The target is a TipAS antibiotic-recognition domain-containing protein from Bacillota.

Target sequence: MPAYDESYLDGMITKTRYLFKLIGRNCSDPFSAIADYMKSDYRKYMDMGNPMYLNKTPKQIMEELDIRIQNDSEINEKYDEFILEWMADIYVYMQWKYDLSSAEIIEKTTPESLYQKYYPLHETSIENGVRKLLSM

Starting minibinder: GLREYLRERAEELTEELEDVLKDSEKDDAVLEAFFEVFIALIRVDMPGQSEEAVRRRAEEFDEAVAEFRAEVARAEQ

Computed backbone of the complex, before any changes:
């Protein structure tokens, strides 16, 4: 039973792609920040189907989670933004399709391990990629 | 009924705007305006609302759409 209607899925993917892009640009440790987001009370209540947690922008989410902008460079280029956005696709679809908690997801598929699986997993659809990750 | 009609209209407009967003080159202001449209749609869809609340939120959705279209237009200049 999905946490939100299928009609919201594309919007949630777009929002999470932008959030992960901001994290990659502004955080010294993007993987730790992504994990913190996935384990946050924000994801917990959203995963339980609370619609009040769907109504926040990525910048609002970062502010509420105290995800601070790293100040030692204007743009962090340590990780590939396209891969971070792909990770957002994977995590959002995995949570929505299989009605999982984001905390469970991050324990099974850490941000670092997912990042390293981009090649060749990105060559398949997100649906197939998620299915393969869950079968591991 | 009215609630279902307004919800369908809001979903159709959001799908149209997502297509427009794919063609946009602006990232921050356009994307933030799009997220306000997405949030406004969710508010139309929230359960337990009176017809009047749904109508008011549909008007707020239309306002968010207008603001998004304005941001796209400015980005194209």

All structures and outcomes described here are computed predictions, and none has been checked by experiment.

## Step 1: Leu31Asp

Leu31Asp, in the binder's second helix, was predicted to impair binding severely. Leucine had rested against target Tyr18, whereas the aspartate variant could not be placed reliably on the target. A short, charged side chain is probably a poor partner for that aromatic ring.

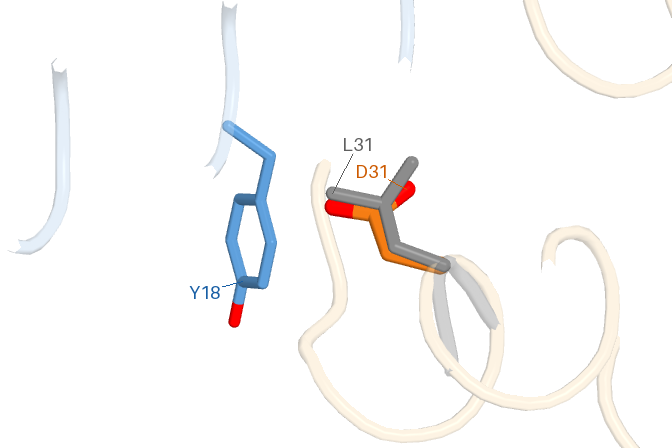
Leu31Asp overlaid on the parent's pose beside target Tyr18, with the old side chain gray, the new one orange and target residues blue. Here and below, any dashes link polar atoms that lie close in one sampled model; the text goes by what most predictions agree on, which may be fewer bonds.

## Step 2: Leu31Val + Ile39Glu

Predicted binding was greatly reduced by Leu31Val + Ile39Glu. In the parent, Leu31 touched target Tyr18 and Ile39, two turns along, touched target Asn55 and Lys56. The variant had no dependable pose. Valine's shorter reach or glutamate's charge could have been responsible.

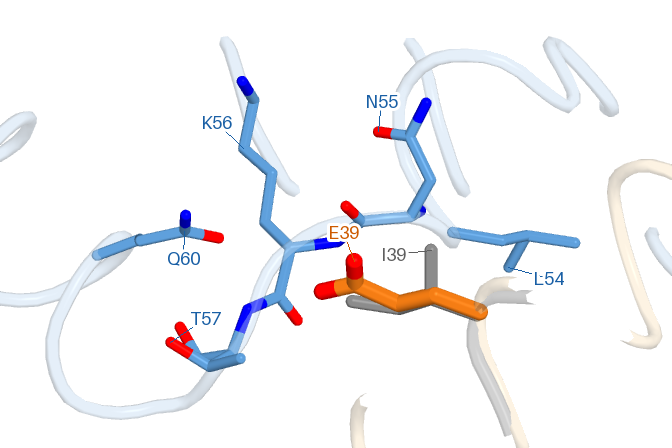
Ile39Glu overlaid on the parent's pose, near target Asn55, Lys56 and Thr57.

## Step 3: Glu32Asp

Glu32Asp was predicted to be very harmful. The second-helix glutamate had lain against target Lys59, and with aspartate the binder's placement became uncertain. Since the charge was preserved, the likely problem was the loss of one methylene of reach.

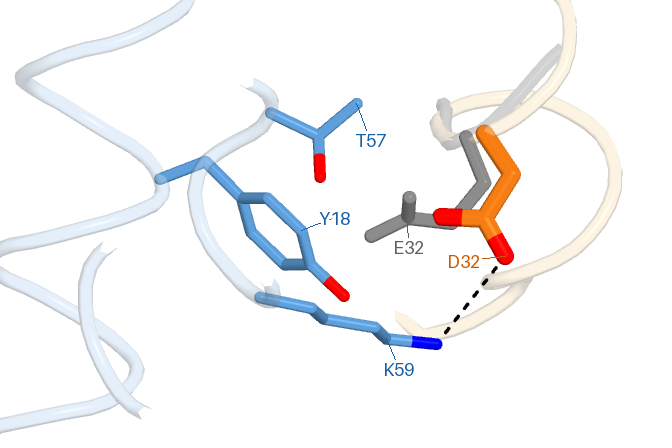
Glu32Asp with target Tyr18, Thr57 and Lys59.

## Step 4: Leu41Arg

Leu41Arg was predicted to improve binding greatly, and this variant became the parent. Leucine, late in the second helix, had simply leaned on target Tyr8. Arginine kept that contact and added hydrogen bonding to target Ser7, including its backbone. Its aliphatic stem apparently stood in for leucine while the guanidinium reached polar partners.

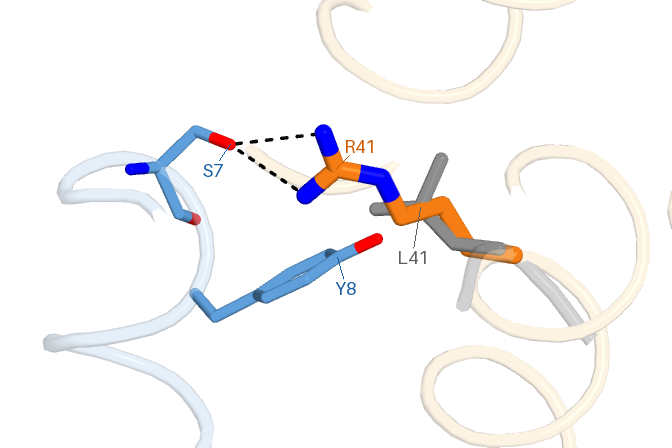
Leu41Arg with target Ser7 and Tyr8.

## Step 5: Ile39Leu + Arg41Glu

With Ile39Leu + Arg41Glu, predicted binding fell sharply. Ile39 had contacted target Asn55, Lys56 and Thr57, and Arg41 target Ser7 and Tyr8; the variant gave no trustworthy complex. Glutamate cannot donate hydrogen bonds as arginine does, which makes it a suspect, although the altered branching at position 39 may also have mattered.

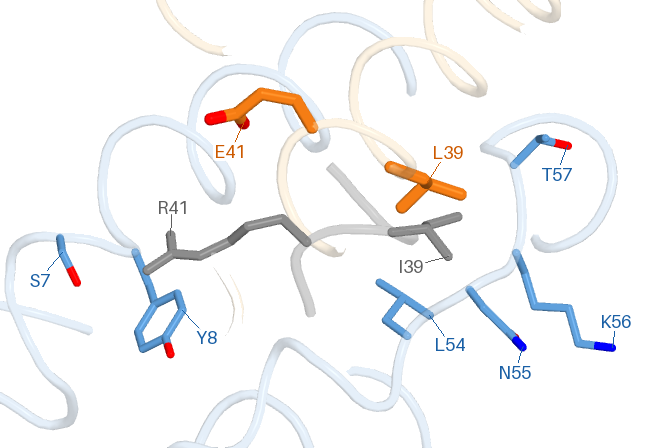
Ile39Leu + Arg41Glu with target Ser7, Tyr8 and Leu54 through Thr57.

## Step 6: Asp28Glu + Val37Ile

Asp28Glu + Val37Ile left predicted binding essentially unchanged, and the parent was retained. Early in the second helix, glutamate reproduced what aspartate had done: contact and a hydrogen bond with target Tyr18, and a salt bridge to target Arg25. Either acid seemed to serve here. Binder position 37 had no persistent target contact before or after.

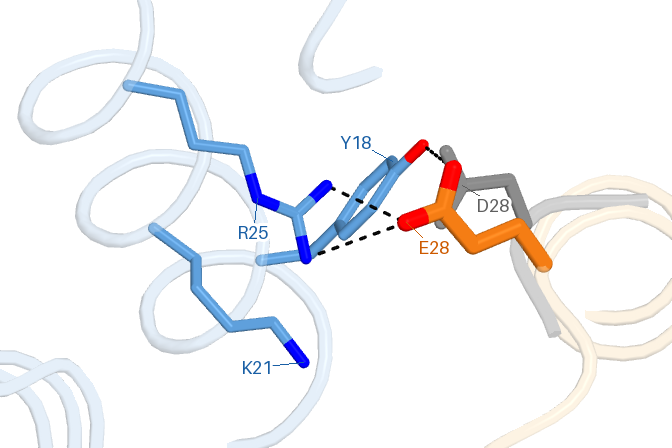
Asp28Glu with target Tyr18, Lys21 and Arg25.

## Step 7: Phe38Arg + Arg41Leu

Phe38Arg + Arg41Leu was predicted to be highly harmful. Phe38, in the middle of the second helix, had covered target Tyr8, Gly11 and Met12, and the variant could not be positioned with confidence. Returning to Leu41 gave up the gain of step 4, and Arg38 plausibly added to the damage by bringing charge to a largely nonpolar patch.

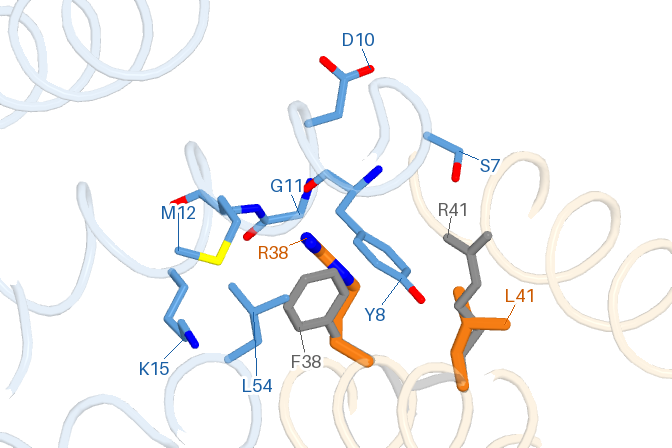
Phe38Arg + Arg41Leu overlaid on the parent's pose, near target Ser7, Tyr8, Gly11 and Met12.

## Step 8: Leu31Phe + Arg41Ser

Predicted binding was much reduced by Leu31Phe + Arg41Ser. Phenylalanine still met target Tyr18, but serine lost arginine's hold on target Ser7 and Tyr8. A new hydrogen bond from binder Glu18 to target Thr14 evidently did not compensate. The contacts point to the loss of arginine, though a cost from the bulkier Phe31 cannot be excluded.

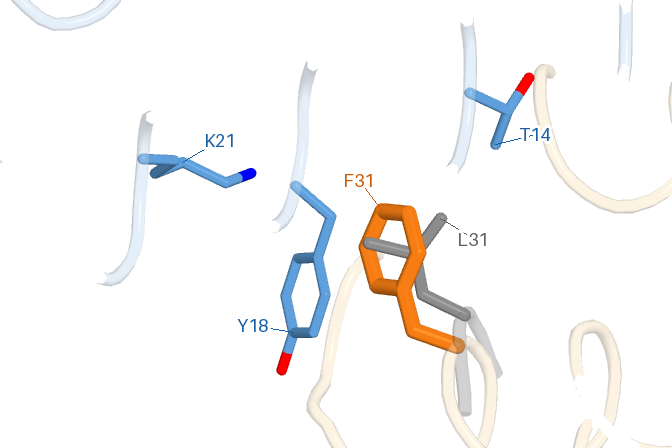
Leu31Phe with target Thr14, Tyr18 and Lys21.

## Step 9: Asp28Met + Glu36Tyr

Asp28Met + Glu36Tyr was predicted to impair binding badly. Asp28 had engaged target Tyr18 and Arg25, while Glu36, on the same helix, only grazed target Thr57. No reliable arrangement emerged for the variant. Position 28 had more to lose, but this pair alone could not assign the blame.

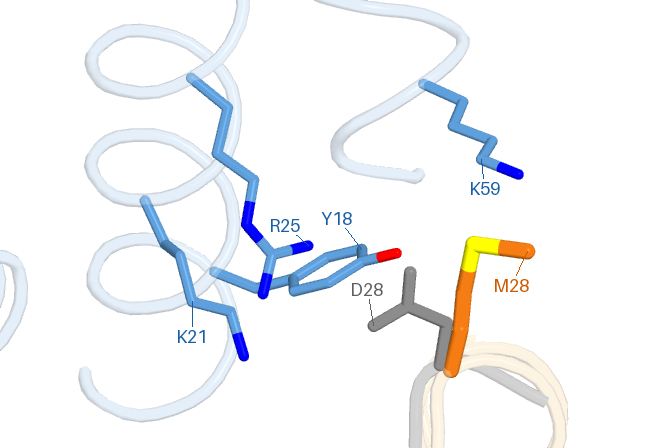
Asp28Met from the double mutant, overlaid on the parent's pose near target Tyr18, Lys21 and Arg25.

## Step 10: Asp28Met

Asp28Met alone was predicted to be very harmful. The complex was again poorly defined, so Glu36Tyr was not needed for such a loss. Methionine cannot form the salt bridge to target Arg25 and is a weak hydrogen-bond partner for target Tyr18. Together with the tolerated glutamate of step 6, this suggests that the carboxylate was what mattered.

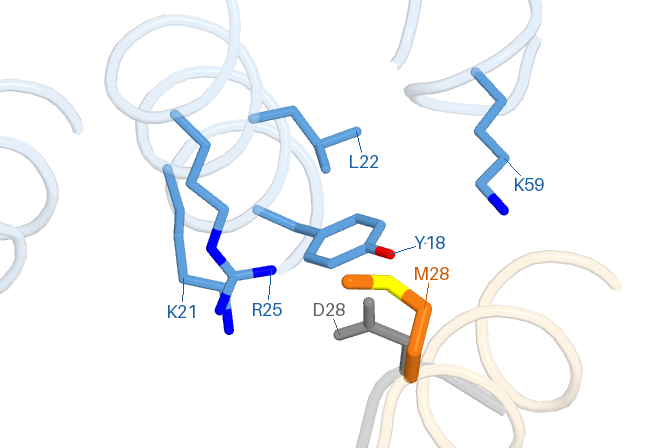
Asp28Met overlaid on the parent's pose, near target Tyr18, Lys21, Leu22 and Arg25.

## Step 11: Phe34Gln + Phe38His

Phe34Gln + Phe38His greatly reduced predicted binding. The variant's position on the target was unresolved. Histidine is smaller and more polar than phenylalanine, and probably covered target Tyr8, Gly11 and Met12 less well. Binder Phe34 had made no lasting target contact, but replacing it might have disturbed the binder's own fold.

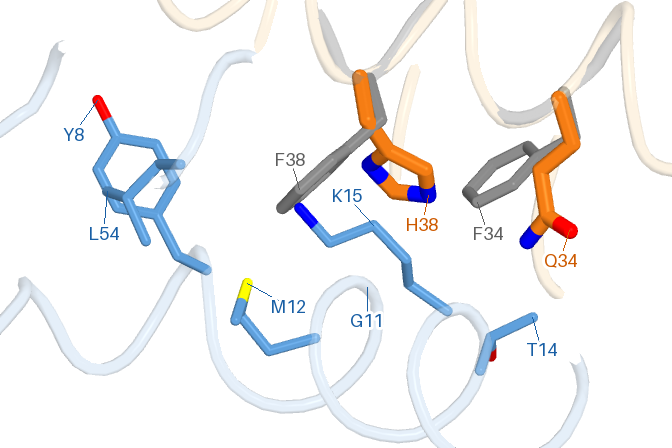
Phe34Gln + Phe38His with target Tyr8, Gly11, Met12 and Thr14.

## Step 12: Glu32Ser + Arg43Gln

A large loss of binding was predicted for Glu32Ser + Arg43Gln. Glu32 had lain alongside target Lys59, while Arg43, near the end of the second helix, merely brushed target Asn55. The variant yielded no credible pose. Serine lacks both glutamate's length and its charge, so step 3 makes it the likelier cause.

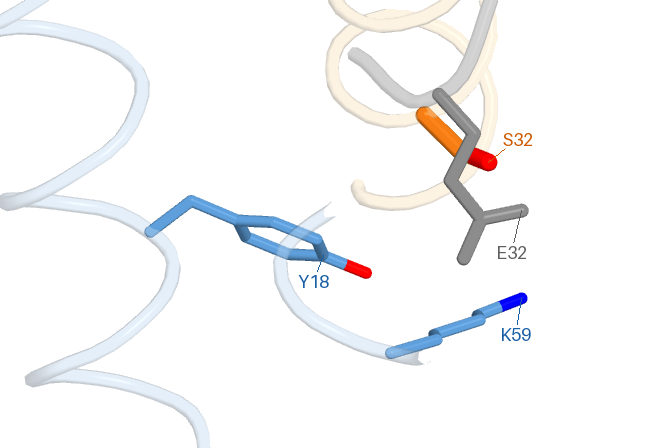
Glu32Ser with target Tyr18 and Lys59.

## Step 13: Glu18Gln + Ile39Ala

Glu18Gln + Ile39Ala was predicted to be helpful, and both mutations joined Arg41 in the new parent. In the first helix, Glu18 had sat close to the like charge of target Asp10; neutral glutamine rested against that aspartate and hydrogen-bonded to target Thr14. Ala39 kept the contact with target Asn55 but gave up Lys56 and Thr57.

Elsewhere, binder Ile42 gained contacts with target Pro51 and Asn55, binder Met46 also reached Pro51, and binder Asp28 lost its hydrogen bond to target Tyr18. Relief of repulsion and a closer seating of the helix are both plausible explanations, and neither mutation was tested alone.

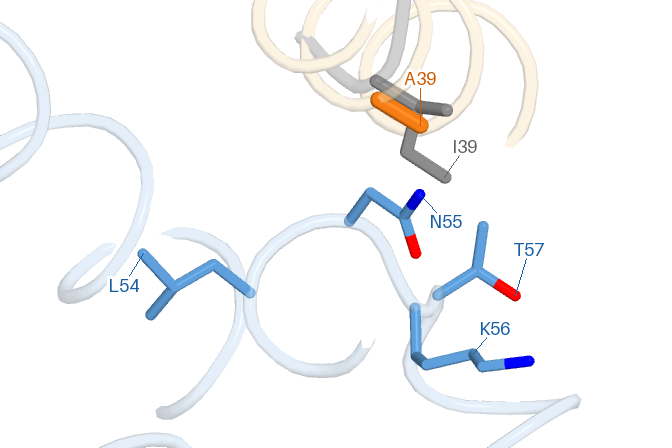
Ile39Ala with target Leu54, Asn55, Lys56 and Thr57.

## Step 14: Arg43Asn

Arg43Asn was predicted to be harmless but of no clear benefit, and was not carried forward. Asparagine turned a marginal contact with target Asn55 into a hydrogen bond. That bond may have done little more than replace interactions with water.

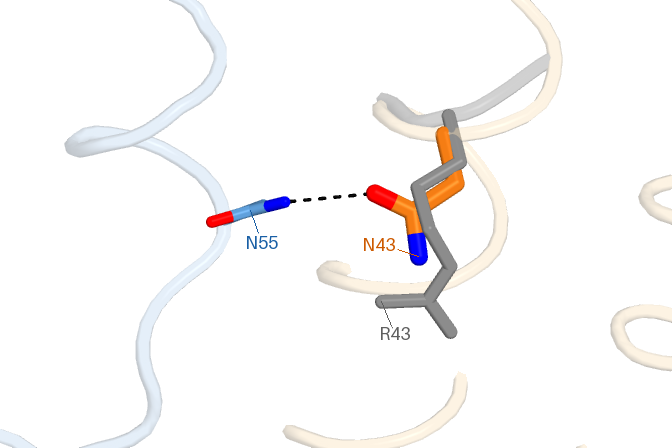
Arg43Asn with target Asn55.

## Step 15: Asp28Tyr + Glu32Trp

Predicted binding dropped steeply with Asp28Tyr + Glu32Trp. In this parent both acids touched target Tyr18, and Glu32 also hydrogen-bonded to it and contacted target Lys59. The variant found no convincing placement. Bulky aromatics probably crowded the site, besides removing negative charge from a basic part of the target's surroundings.

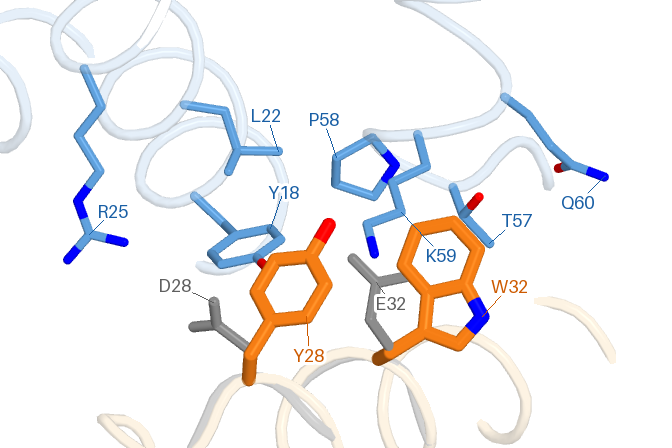
Asp28Tyr + Glu32Trp overlaid on the parent's pose, near target Tyr18, Arg25 and Lys59.

## Step 16: Glu11Asn + Phe38Thr

Glu11Asn + Phe38Thr was predicted to impair binding heavily. Glu11, in the first helix, had touched target Ser7 close to the like charge of target Asp5. The new complex was too uncertain to interpret. Removing that charge should have cost little, so the more probable cause was threonine's inability to span target Tyr8, Gly11 and Met12 as the phenyl ring had.

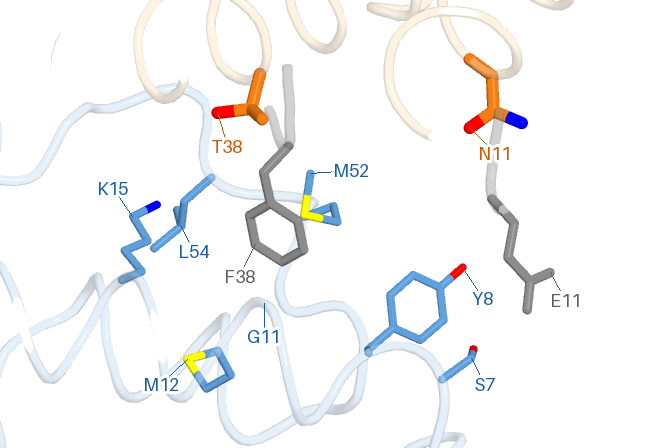
Glu11Asn + Phe38Thr with target Ser7, Tyr8, Gly11 and Met12.

## Step 17: Glu11Lys + Ser24Phe

Predicted binding was improved by Glu11Lys + Ser24Phe, and both were kept. Lysine preserved the contact with target Ser7 and removed the like-charge pairing with target Asp5, while binder Gln18 gained a hydrogen bond to the backbone of target Gly11. Position 24, in a binder loop, had no consistent target contact as either residue. Charge relief is the readier explanation, but a contribution from Phe24 remains possible.

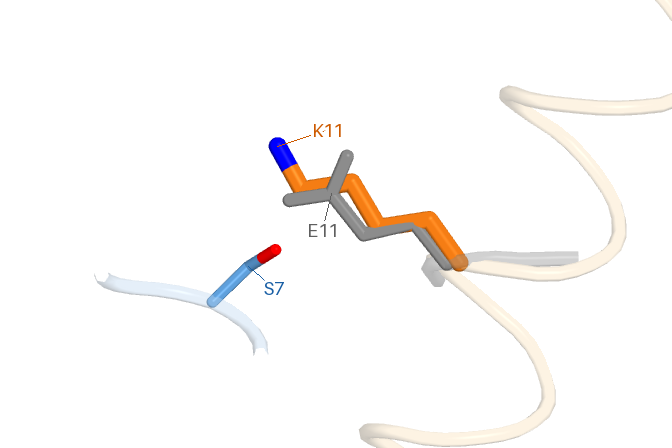
Glu11Lys with target Ser7.

## The best design and what the target wants

The step 17 variant ranked highest, with predicted binding far better than the start and a confidently modelled interface. It carried Glu11Lys + Glu18Gln + Ser24Phe + Ile39Ala + Leu41Arg.

Final sequence: GLREYLRERAKELTEELQDVLKDFEKDDAVLEAFFEVFAARIRVDMPGQSEEAVRRRAEEFDEAVAEFRAEVARAEQ

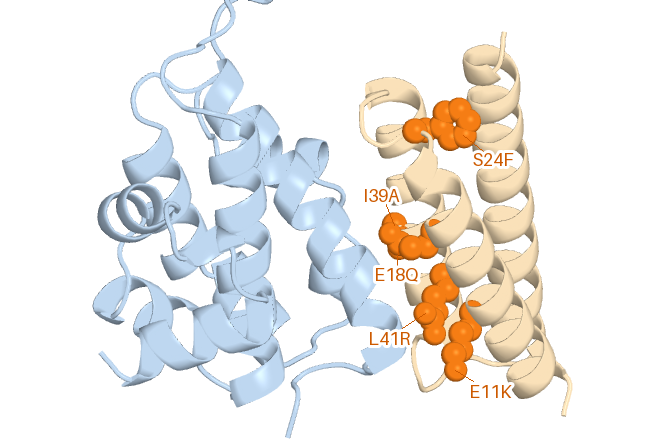
The whole final complex, with the target pale blue, the binder pale orange and side chains that differ from the start as orange spheres.

The predictions favor a nonpolar stripe along the binder's second helix. Leu31 meets target Tyr18; Phe35 lies against target Thr14, Lys15, Tyr18, Thr57 and Pro58; Phe38 covers target Tyr8, Gly11 and Met12; and Ile42 touches target Tyr8, Pro51, Leu54 and Asn55. Beyond it, binder Asp45 hydrogen-bonds to target Tyr8, and binder Met46 meets target Pro51 and Met52. Positions 35, 42, 45 and 46 were never varied, so their roles rest on modelled contacts alone.

Around that stripe, the predictions most clearly favor arginine at binder position 41, reaching target Ser7. They also favor either acid at 28, facing target Lys21 and Arg25, and the full length of glutamate at 32, facing target Tyr18 and Lys59. On the evidence of paired mutations, alanine suffices at 39, and lysine at 11 and glutamine at 18 suit the neighborhood of target Asp5 and Asp10 better than acids do. The predictions argue against an acid at 31, losing the carboxylate at 28, shortening Glu32 and, less directly, putting a small, polar or charged residue in place of Phe38.